# Editing a nanobody against an EthD family reductase

Our target is an EthD family reductase from Pseudomonadota: MIRITGTYVWREGARFDHETYEREHMALTRELLTPLGLTRLEAERFLHPKGPRAGEPVAATNAYFASLEQAQAALAQAGAQLAAHVAQYTDLQPQLRLSQLTSIA

Our starting nanobody is: EVQLVESGGGLVQPGGSLTLSCAASGSIGIILVMAWYRQAPGKKRELVAGIASTGSARYMDSVKGRFTISRDNAKNSVYLQMNSLRAEDTAVYYCAAWVFFNGWLDQYWGQGTLVTVSS

Predicted structure:
Amino acid sequence: MIRITGTYVWREGARFDHETYEREHMALTRELLTPLGLTRLEAERFLHPKGPRAGEPVAATNAYFASLEQAQAALAQAGAQLAAHVAQYTDLQPQLRLSQLTSIA
Amino acid sequence: EVQLVESGGGLVQPGGSLTLSCAASGSIGIILVMAWYRQAPGKKRELVAGIASTGSARYMDSVKGRFTISRDNAKNSVYLQMNSLRAEDTAVYYCAAWVFFNGWLDQYWGQGTLVTVSS
């Protein structure tokens, strides 16, 4: 299983609209990636009772695919459109990682 | 760091052909995807064609049958053969790459090359 994770790391003075991210960006992501082999999609909201400090994560998107080929197709077809939508909810840039997962339990 | 340099843009009459080229250089890692995007004045940037490291290619519907994307992994280069050009193909064409290096995934863009289709 292949996962692409986009993590938003707080910067002093940043803006992050969690409601638009969770509603509009996640809906767009599911719409664009489902035909390209998306098997699971998660939005994480990191809990900061006193507000986030610079360098701490505030949100992350986890997109799952059965294969690297499907993840490559998703990046090719939808990556730029999804990246352009980011400005609608934040002035942060997501940090992207690509990993292979093995399910243990 | 990766630099992408496009070439091959220009002025062409309707029905004509152009070949765009893009070469990647720098501390490359593994280039998972190379792609061509275009942006016409007043419009959003859109994917034209993309190609995975395996050679698997995808195209937007309006260019299928007219455009061919190809890739030379040894030269870290991507090409777009554009045939049967139409006025609506007029745009700045951007090369893009998704690069994997040590668990990180980053997207890089070229500066663009102008294609004008006009009689």

Every structure and every change in binding that follows is a computed prediction, and none has been measured.

## G103N

We begin in the binder's CDR3, where G103 makes a backbone-to-backbone hydrogen bond with L98, on a strand of the target. In the prediction, G103N appears detrimental to binding, so the starting nanobody remains our parent sequence.

The asparagine keeps that bond. Next door, binder N102 loses its backbone hydrogen bond to target R97, while binder W104 gains contact with target Q95. The loop may be settling differently, though these shifts do not establish the cause.

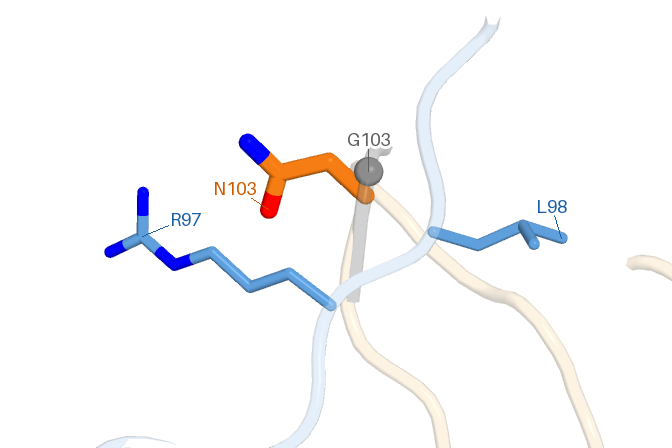
G103N beside target R97 and L98, with the old side chain in gray, the new one in orange and target residues in blue. Only one of the repeated predictions is pictured each time, with dashes for its possible hydrogen bonds; some don't hold up in repeat predictions, and the text doesn't count them.

## W104Y

One step along CDR3, binder W104 lies against target R97. Following W104Y, the complex is predicted to be about equally stable, and we keep the tryptophan.

Tyrosine still rests on R97 and adds a hydrogen bond to it, while the bond from the binder's N102 backbone to R97 disappears. Either aromatic ring seems able to cover this arginine.

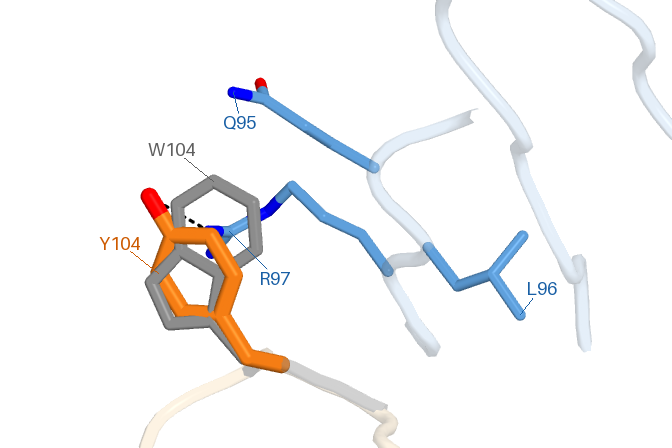
W104Y with target Q95, L96 and R97.

## A52L

Now to CDR2, where the binder's small A52 touches Q72 on a target helix. The binder bearing A52L is predicted to engage the target far more tightly than the parent sequence does, and we carry the edit forward.

Leucine reaches target E69 and A73 as well as Q72. The backbone of binder S53 gains a hydrogen bond to Q72, as that of binder L32 loses one. The larger nonpolar side chain probably fills space along the helix that alanine leaves open.

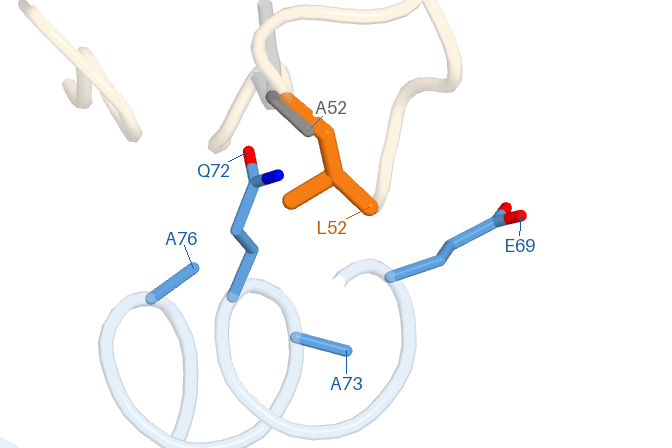
A52L with target E69, Q72, A73 and A76.

## V33Y

In CDR1, binder V33 sits against target Q72 and A76, one helical turn apart. Benchmarked against the parent sequence, the V33Y design ranks far lower for predicted binding, and valine stays.

Tyrosine touches A76 but not Q72. Elsewhere, binder Y37 loses target A80, binder L52 loses target A73, and the binder's S53 backbone no longer bonds to Q72. That spread suggests the ring is too bulky and nudges the helix away.

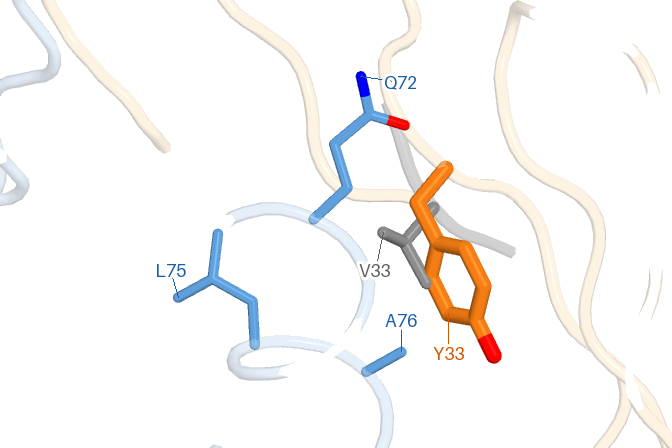
V33Y with target Q72, L75 and A76.

## L105D

Back in CDR3, binder L105 nestles among target I4, L75 and L96, and its backbone bonds to that of L96. In terms of predicted binding, L105D is a large step backward from the parent sequence, so we drop it.

This design cannot be placed on the target with confidence, leaving no new contacts to inspect. The likely trouble is that aspartate would have to shed its water and bury a charge among three hydrophobic side chains.

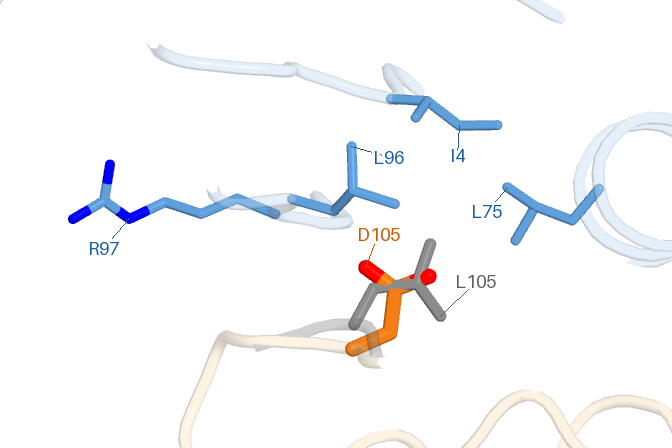
L105D with target I4, L75, L96 and R97.

## G103Q

We return to binder G103, with its backbone bond to target L98, and try glutamine. As modelled, G103Q appears inconsequential for binding, and the parent sequence keeps glycine.

The backbone bond survives, and the new side chain leans on target R97 with no contacts lost elsewhere. So a side chain can fit here, but an added contact need not bring a benefit.

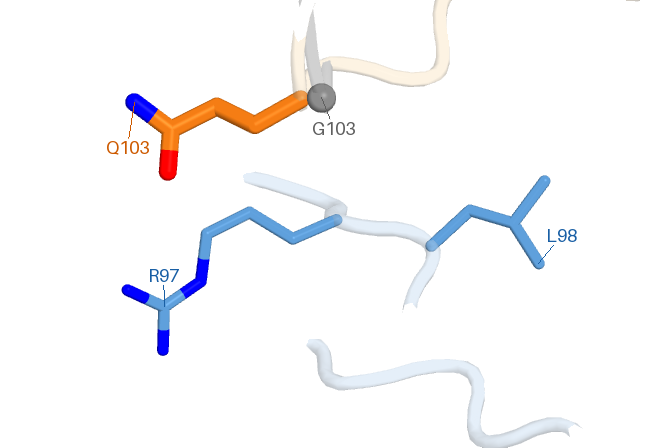
G103Q with target R97 and L98.

## S53A

Binder S53, in CDR2, hydrogen-bonds to target Q72 through both its side chain and its backbone. Following S53A, the modelled complex is much less stable, so we retain serine.

Alanine hardly reaches Q72, both bonds are gone, and binder L52 loses contact with target A73. Only a hydroxyl has been removed, which suggests that this group both holds the glutamine and helps seat the surrounding loop.

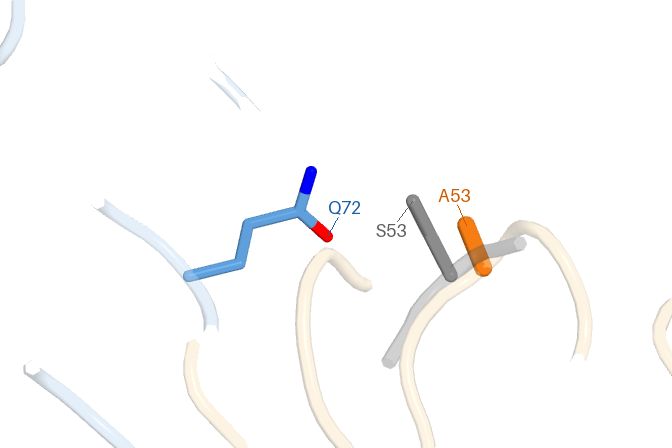
S53A with target Q72.

## G103L

Next we put leucine in place of binder G103, the backbone partner of target L98. The binder bearing G103L is expected to engage the target less tightly than the parent sequence does, and we set it aside.

Like glutamine, leucine preserves the backbone bond and touches target R97. The two designs make the same contacts and fare differently, so contacts do not explain this loss.

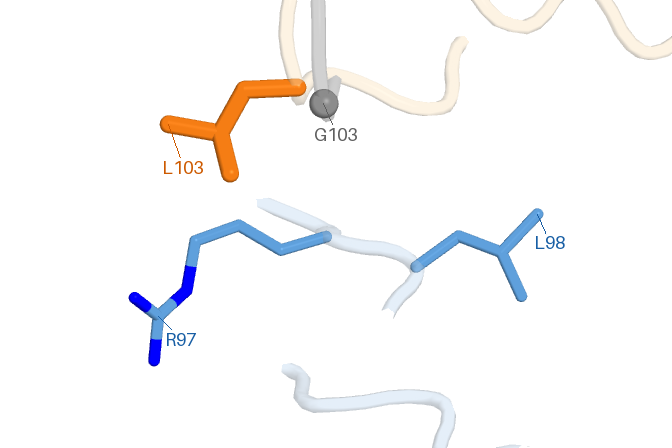
G103L with target R97 and L98.

## L52E

Binder L52 spans target E69, Q72 and A73, and this design makes it a glutamate. Set against the parent sequence, L52E ranks far lower for computed binding. Leucine stays.

Glutamate keeps the Q72 contact and hydrogen-bonds to the backbone of A73, but gives up the packing against E69 and A73. One bond probably cannot repay that loss, especially with a negative charge brought near the target's acidic E69.

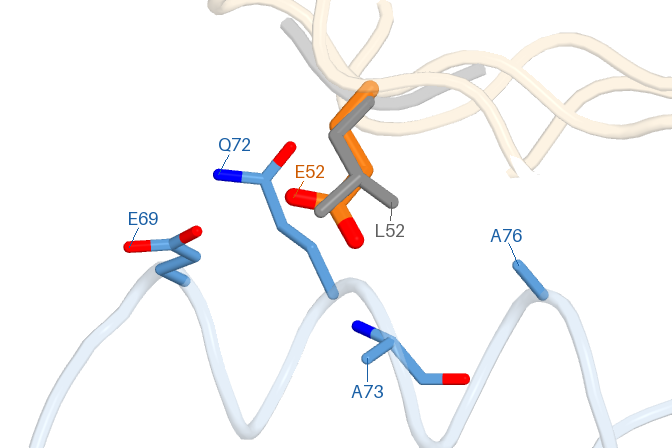
L52E with target E69, Q72, A73 and A76.

## F100L

In CDR3, the ring of binder F100 rests on target L98. In terms of predicted binding, F100L is an improvement over the parent sequence, which now becomes A52L+F100L.

Leucine touches the same L98, and no other contact changes. A smaller, branched side chain may fit more comfortably against that target leucine, but the contacts alone do not show why.

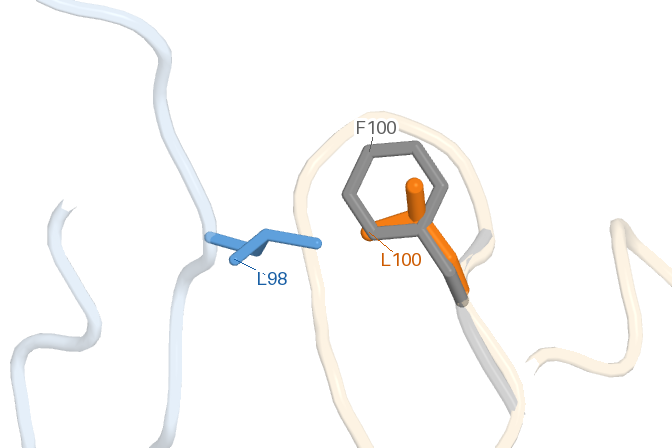
F100L with target L98.

## T54R

Binder T54, in CDR2, only grazes target E69, and this design gives it a positive charge. T54R appears to make little difference to computed binding, so threonine stays.

Arginine also does no more than brush E69. Opposite charges might suggest a salt bridge, but none appears, perhaps because this position sits at the rim, where water competes for both partners.

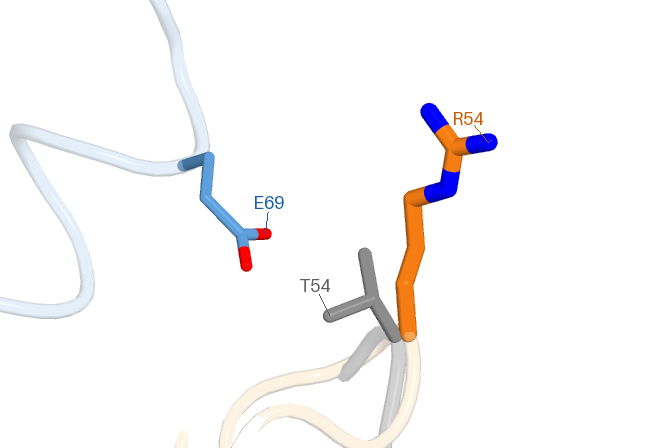
T54R with target E69.

## V33Y on A52L+F100L

We try tyrosine at binder position 33 again, now with F100L present; the valine still contacts target Q72 and A76. Following V33Y, the predicted complex is far less stable, and the edit is again left out.

Tyrosine retains only A76, while binder Y37, L47 and L52 lose their contacts with target A80, Q77 and A73, respectively. The change in CDR3 apparently does nothing to relieve crowding at the helix.

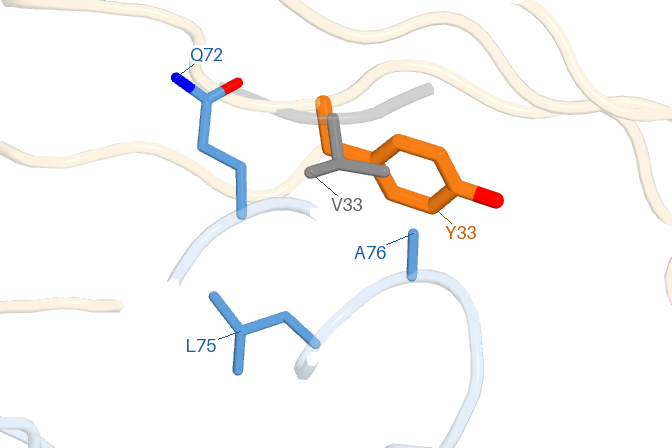
V33Y with target Q72, L75 and A76.

## G103W

Here the largest side chain replaces binder G103, whose contact is the backbone bond to target L98. The binder bearing G103W is predicted to hold the target less tightly than the parent sequence does, so glycine remains.

Tryptophan keeps the bond and lies on target R97. Binder W104 gains contacts with target Q95 and L96, while binder N102 loses its backbone bond to R97. That lost bond cannot be the whole story, since G103L suffers without losing it. Side chains here may burden the loop in a way that only glutamine, of those tried, offsets.

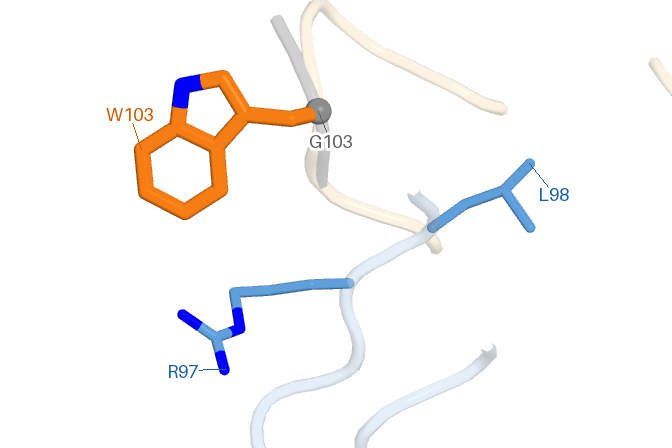
G103W with target R97 and L98.

## R58T

In the current parent sequence, binder R58 of CDR2 lies against target Q77 and hydrogen-bonds to it. Benchmarked against that parent, the R58T design ranks about equally for predicted binding, and we keep arginine.

Threonine touches Q77 without the bond. Binder Y37 also loses its hydrogen bond to the backbone of target A76, and binder L47 and L52 lose contact with target Q77 and E69, respectively. These particular contacts may contribute little.

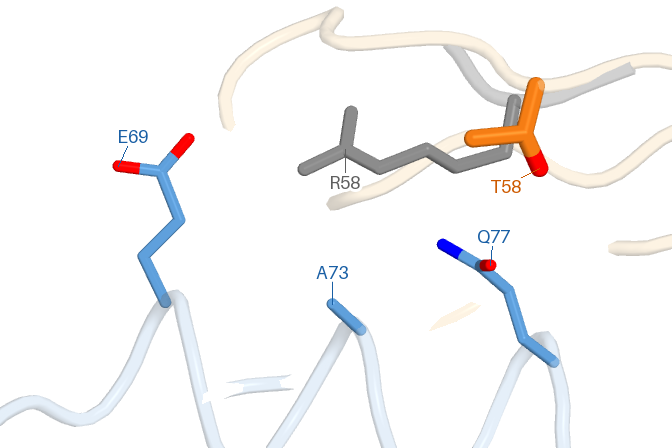
R58T with target E69, A73 and Q77.

## L52N

Binder L52, lying across target E69, Q72 and A73, now becomes asparagine, which is similar in size and uncharged. For modelled binding, L52N is a major step backward from the parent sequence, and we discard it.

Asparagine contacts only Q72, with a hydrogen bond. The binder's backbone bond to Q72 moves from S53 back to L32, and binder R58 shifts from target Q77 to A73, much as in the starting nanobody. With alanine, glutamate and asparagine all trailing leucine, this site seems to favor nonpolar bulk.

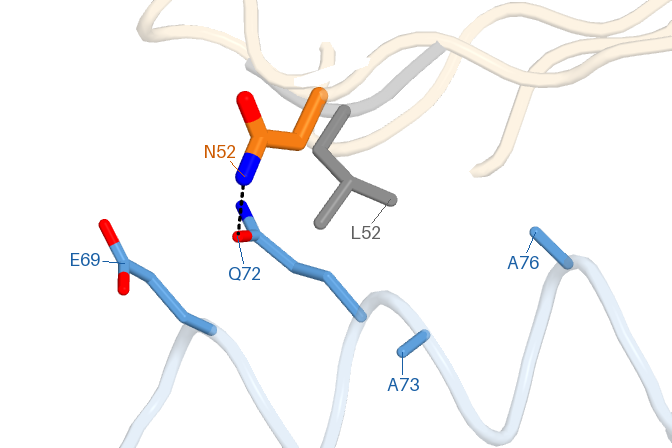
L52N with target E69, Q72, A73 and A76.

## L32S

In CDR1, binder L32 is another residue pressed against target Q72. L32S appears strongly detrimental to predicted binding, so the parent sequence keeps leucine.

Serine makes only glancing contact with Q72. Binder L47 gains a contact with target A76, and binder N102 loses its backbone bond to target R97. Leucine's bulk probably helps enclose Q72 and may also support the neighboring CDR3.

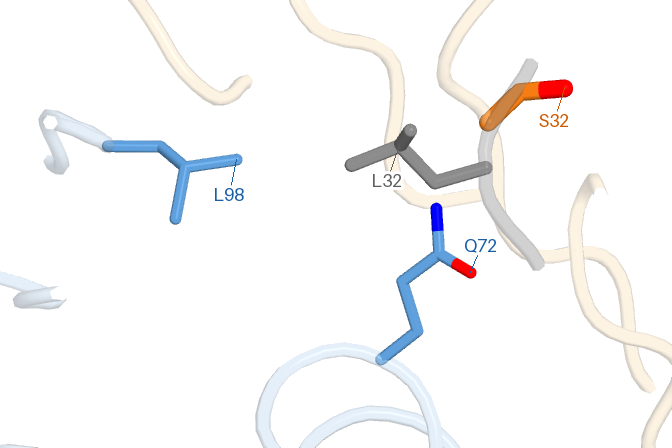
L32S with target Q72 and L98.

## Q107L

Binder Q107, late in CDR3, has no consistent contact with the target. Following Q107L, the complex is predicted to be more stable, and the parent sequence becomes A52L+F100L+Q107L.

Leucine reaches target A80, a helix residue also touched by the binder's framework residues Y37 and W109. It likely extends a small hydrophobic patch around that alanine's methyl group, a role less suited to polar glutamine.

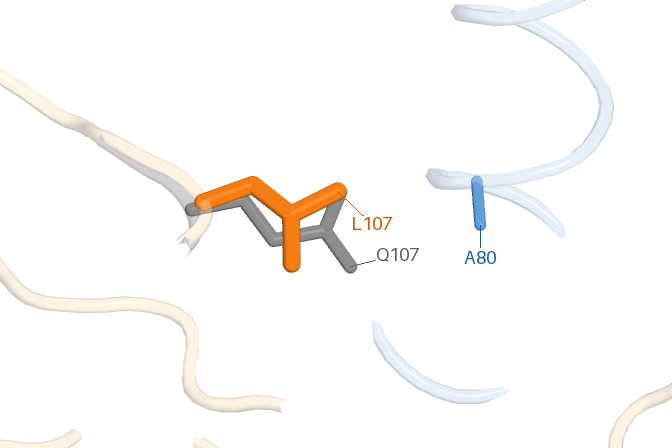
Q107L with target A80.

## V33S

This design makes binder V33, against target Q72 and A76, smaller and polar. The binder bearing V33S is expected to engage the target less tightly than the parent sequence does, and valine stays.

Serine loses Q72 and scarcely meets A76. The binder's backbone bond to Q72 passes from S53 to L32, and binder L105 adds contacts with target R97 and L98. Serine probably underfills the space that tyrosine overfills.

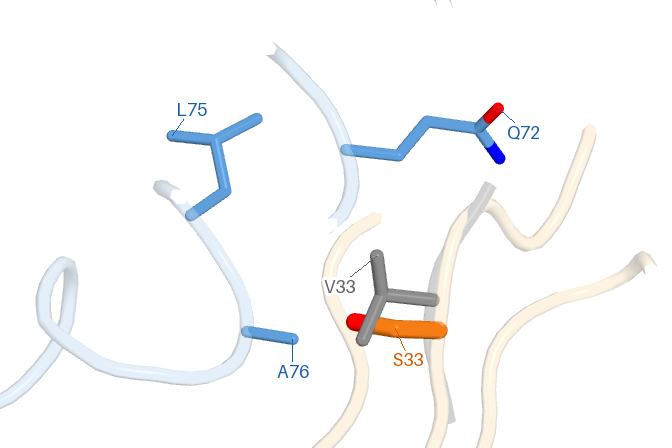
V33S with target Q72, L75 and A76.

## A52L+F100L+Q107L

The best design overall is A52L+F100L+Q107L. It ranks far above the starting nanobody for predicted binding, and its interface is modelled with confidence.

Here is its sequence: EVQLVESGGGLVQPGGSLTLSCAASGSIGIILVMAWYRQAPGKKRELVAGILSTGSARYMDSVKGRFTISRDNAKNSVYLQMNSLRAEDTAVYYCAAWVLFNGWLDLYWGQGTLVTVSS

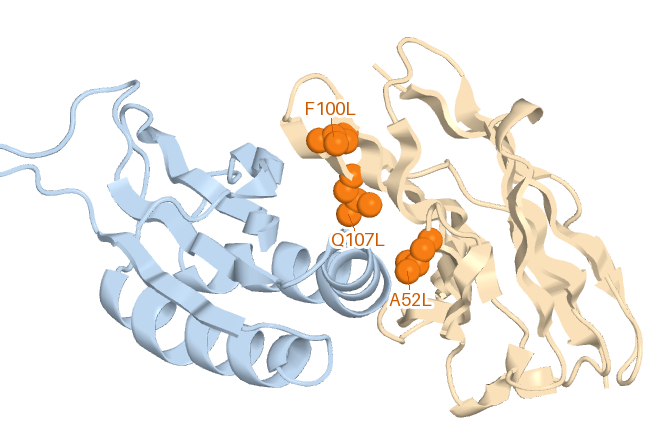
The whole final complex, with the target in pale blue, the binder in pale orange and the side chains of A52L+F100L+Q107L as orange spheres.

So what does this target want from a binder? Along its helical face, the predictions favor a close, mostly nonpolar fit around Q72, A73 and A76, supplied by leucines at binder positions 32 and 52 and a compact valine at 33. Binder S53 adds the hydrogen bonds to Q72. Farther along, they favor leucine at binder position 107, joining Y37 and W109 around target A80.

Toward the strands, the models rely on CDR3. Binder L105 sits among target I4, L75 and L96, and the backbones of binder G103 and L105 pair with target L98 and L96. Leucine is favored over phenylalanine at binder position 100, and either tryptophan or tyrosine serves at 104. Binder W98 bridges target L75, G79 and L96, though no design tests it.

The predictions argue against aspartate at binder position 105, small or polar residues at 52, serine at 32, a bulky ring or a small polar residue at 33, and removing the hydroxyl at 53. Nothing tried at 103 beats glycine, and the edits at 54 and 58 make little difference. All three predicted gains come from a well-placed leucine, while no edit that gives the new side chain a hydrogen bond comes out ahead.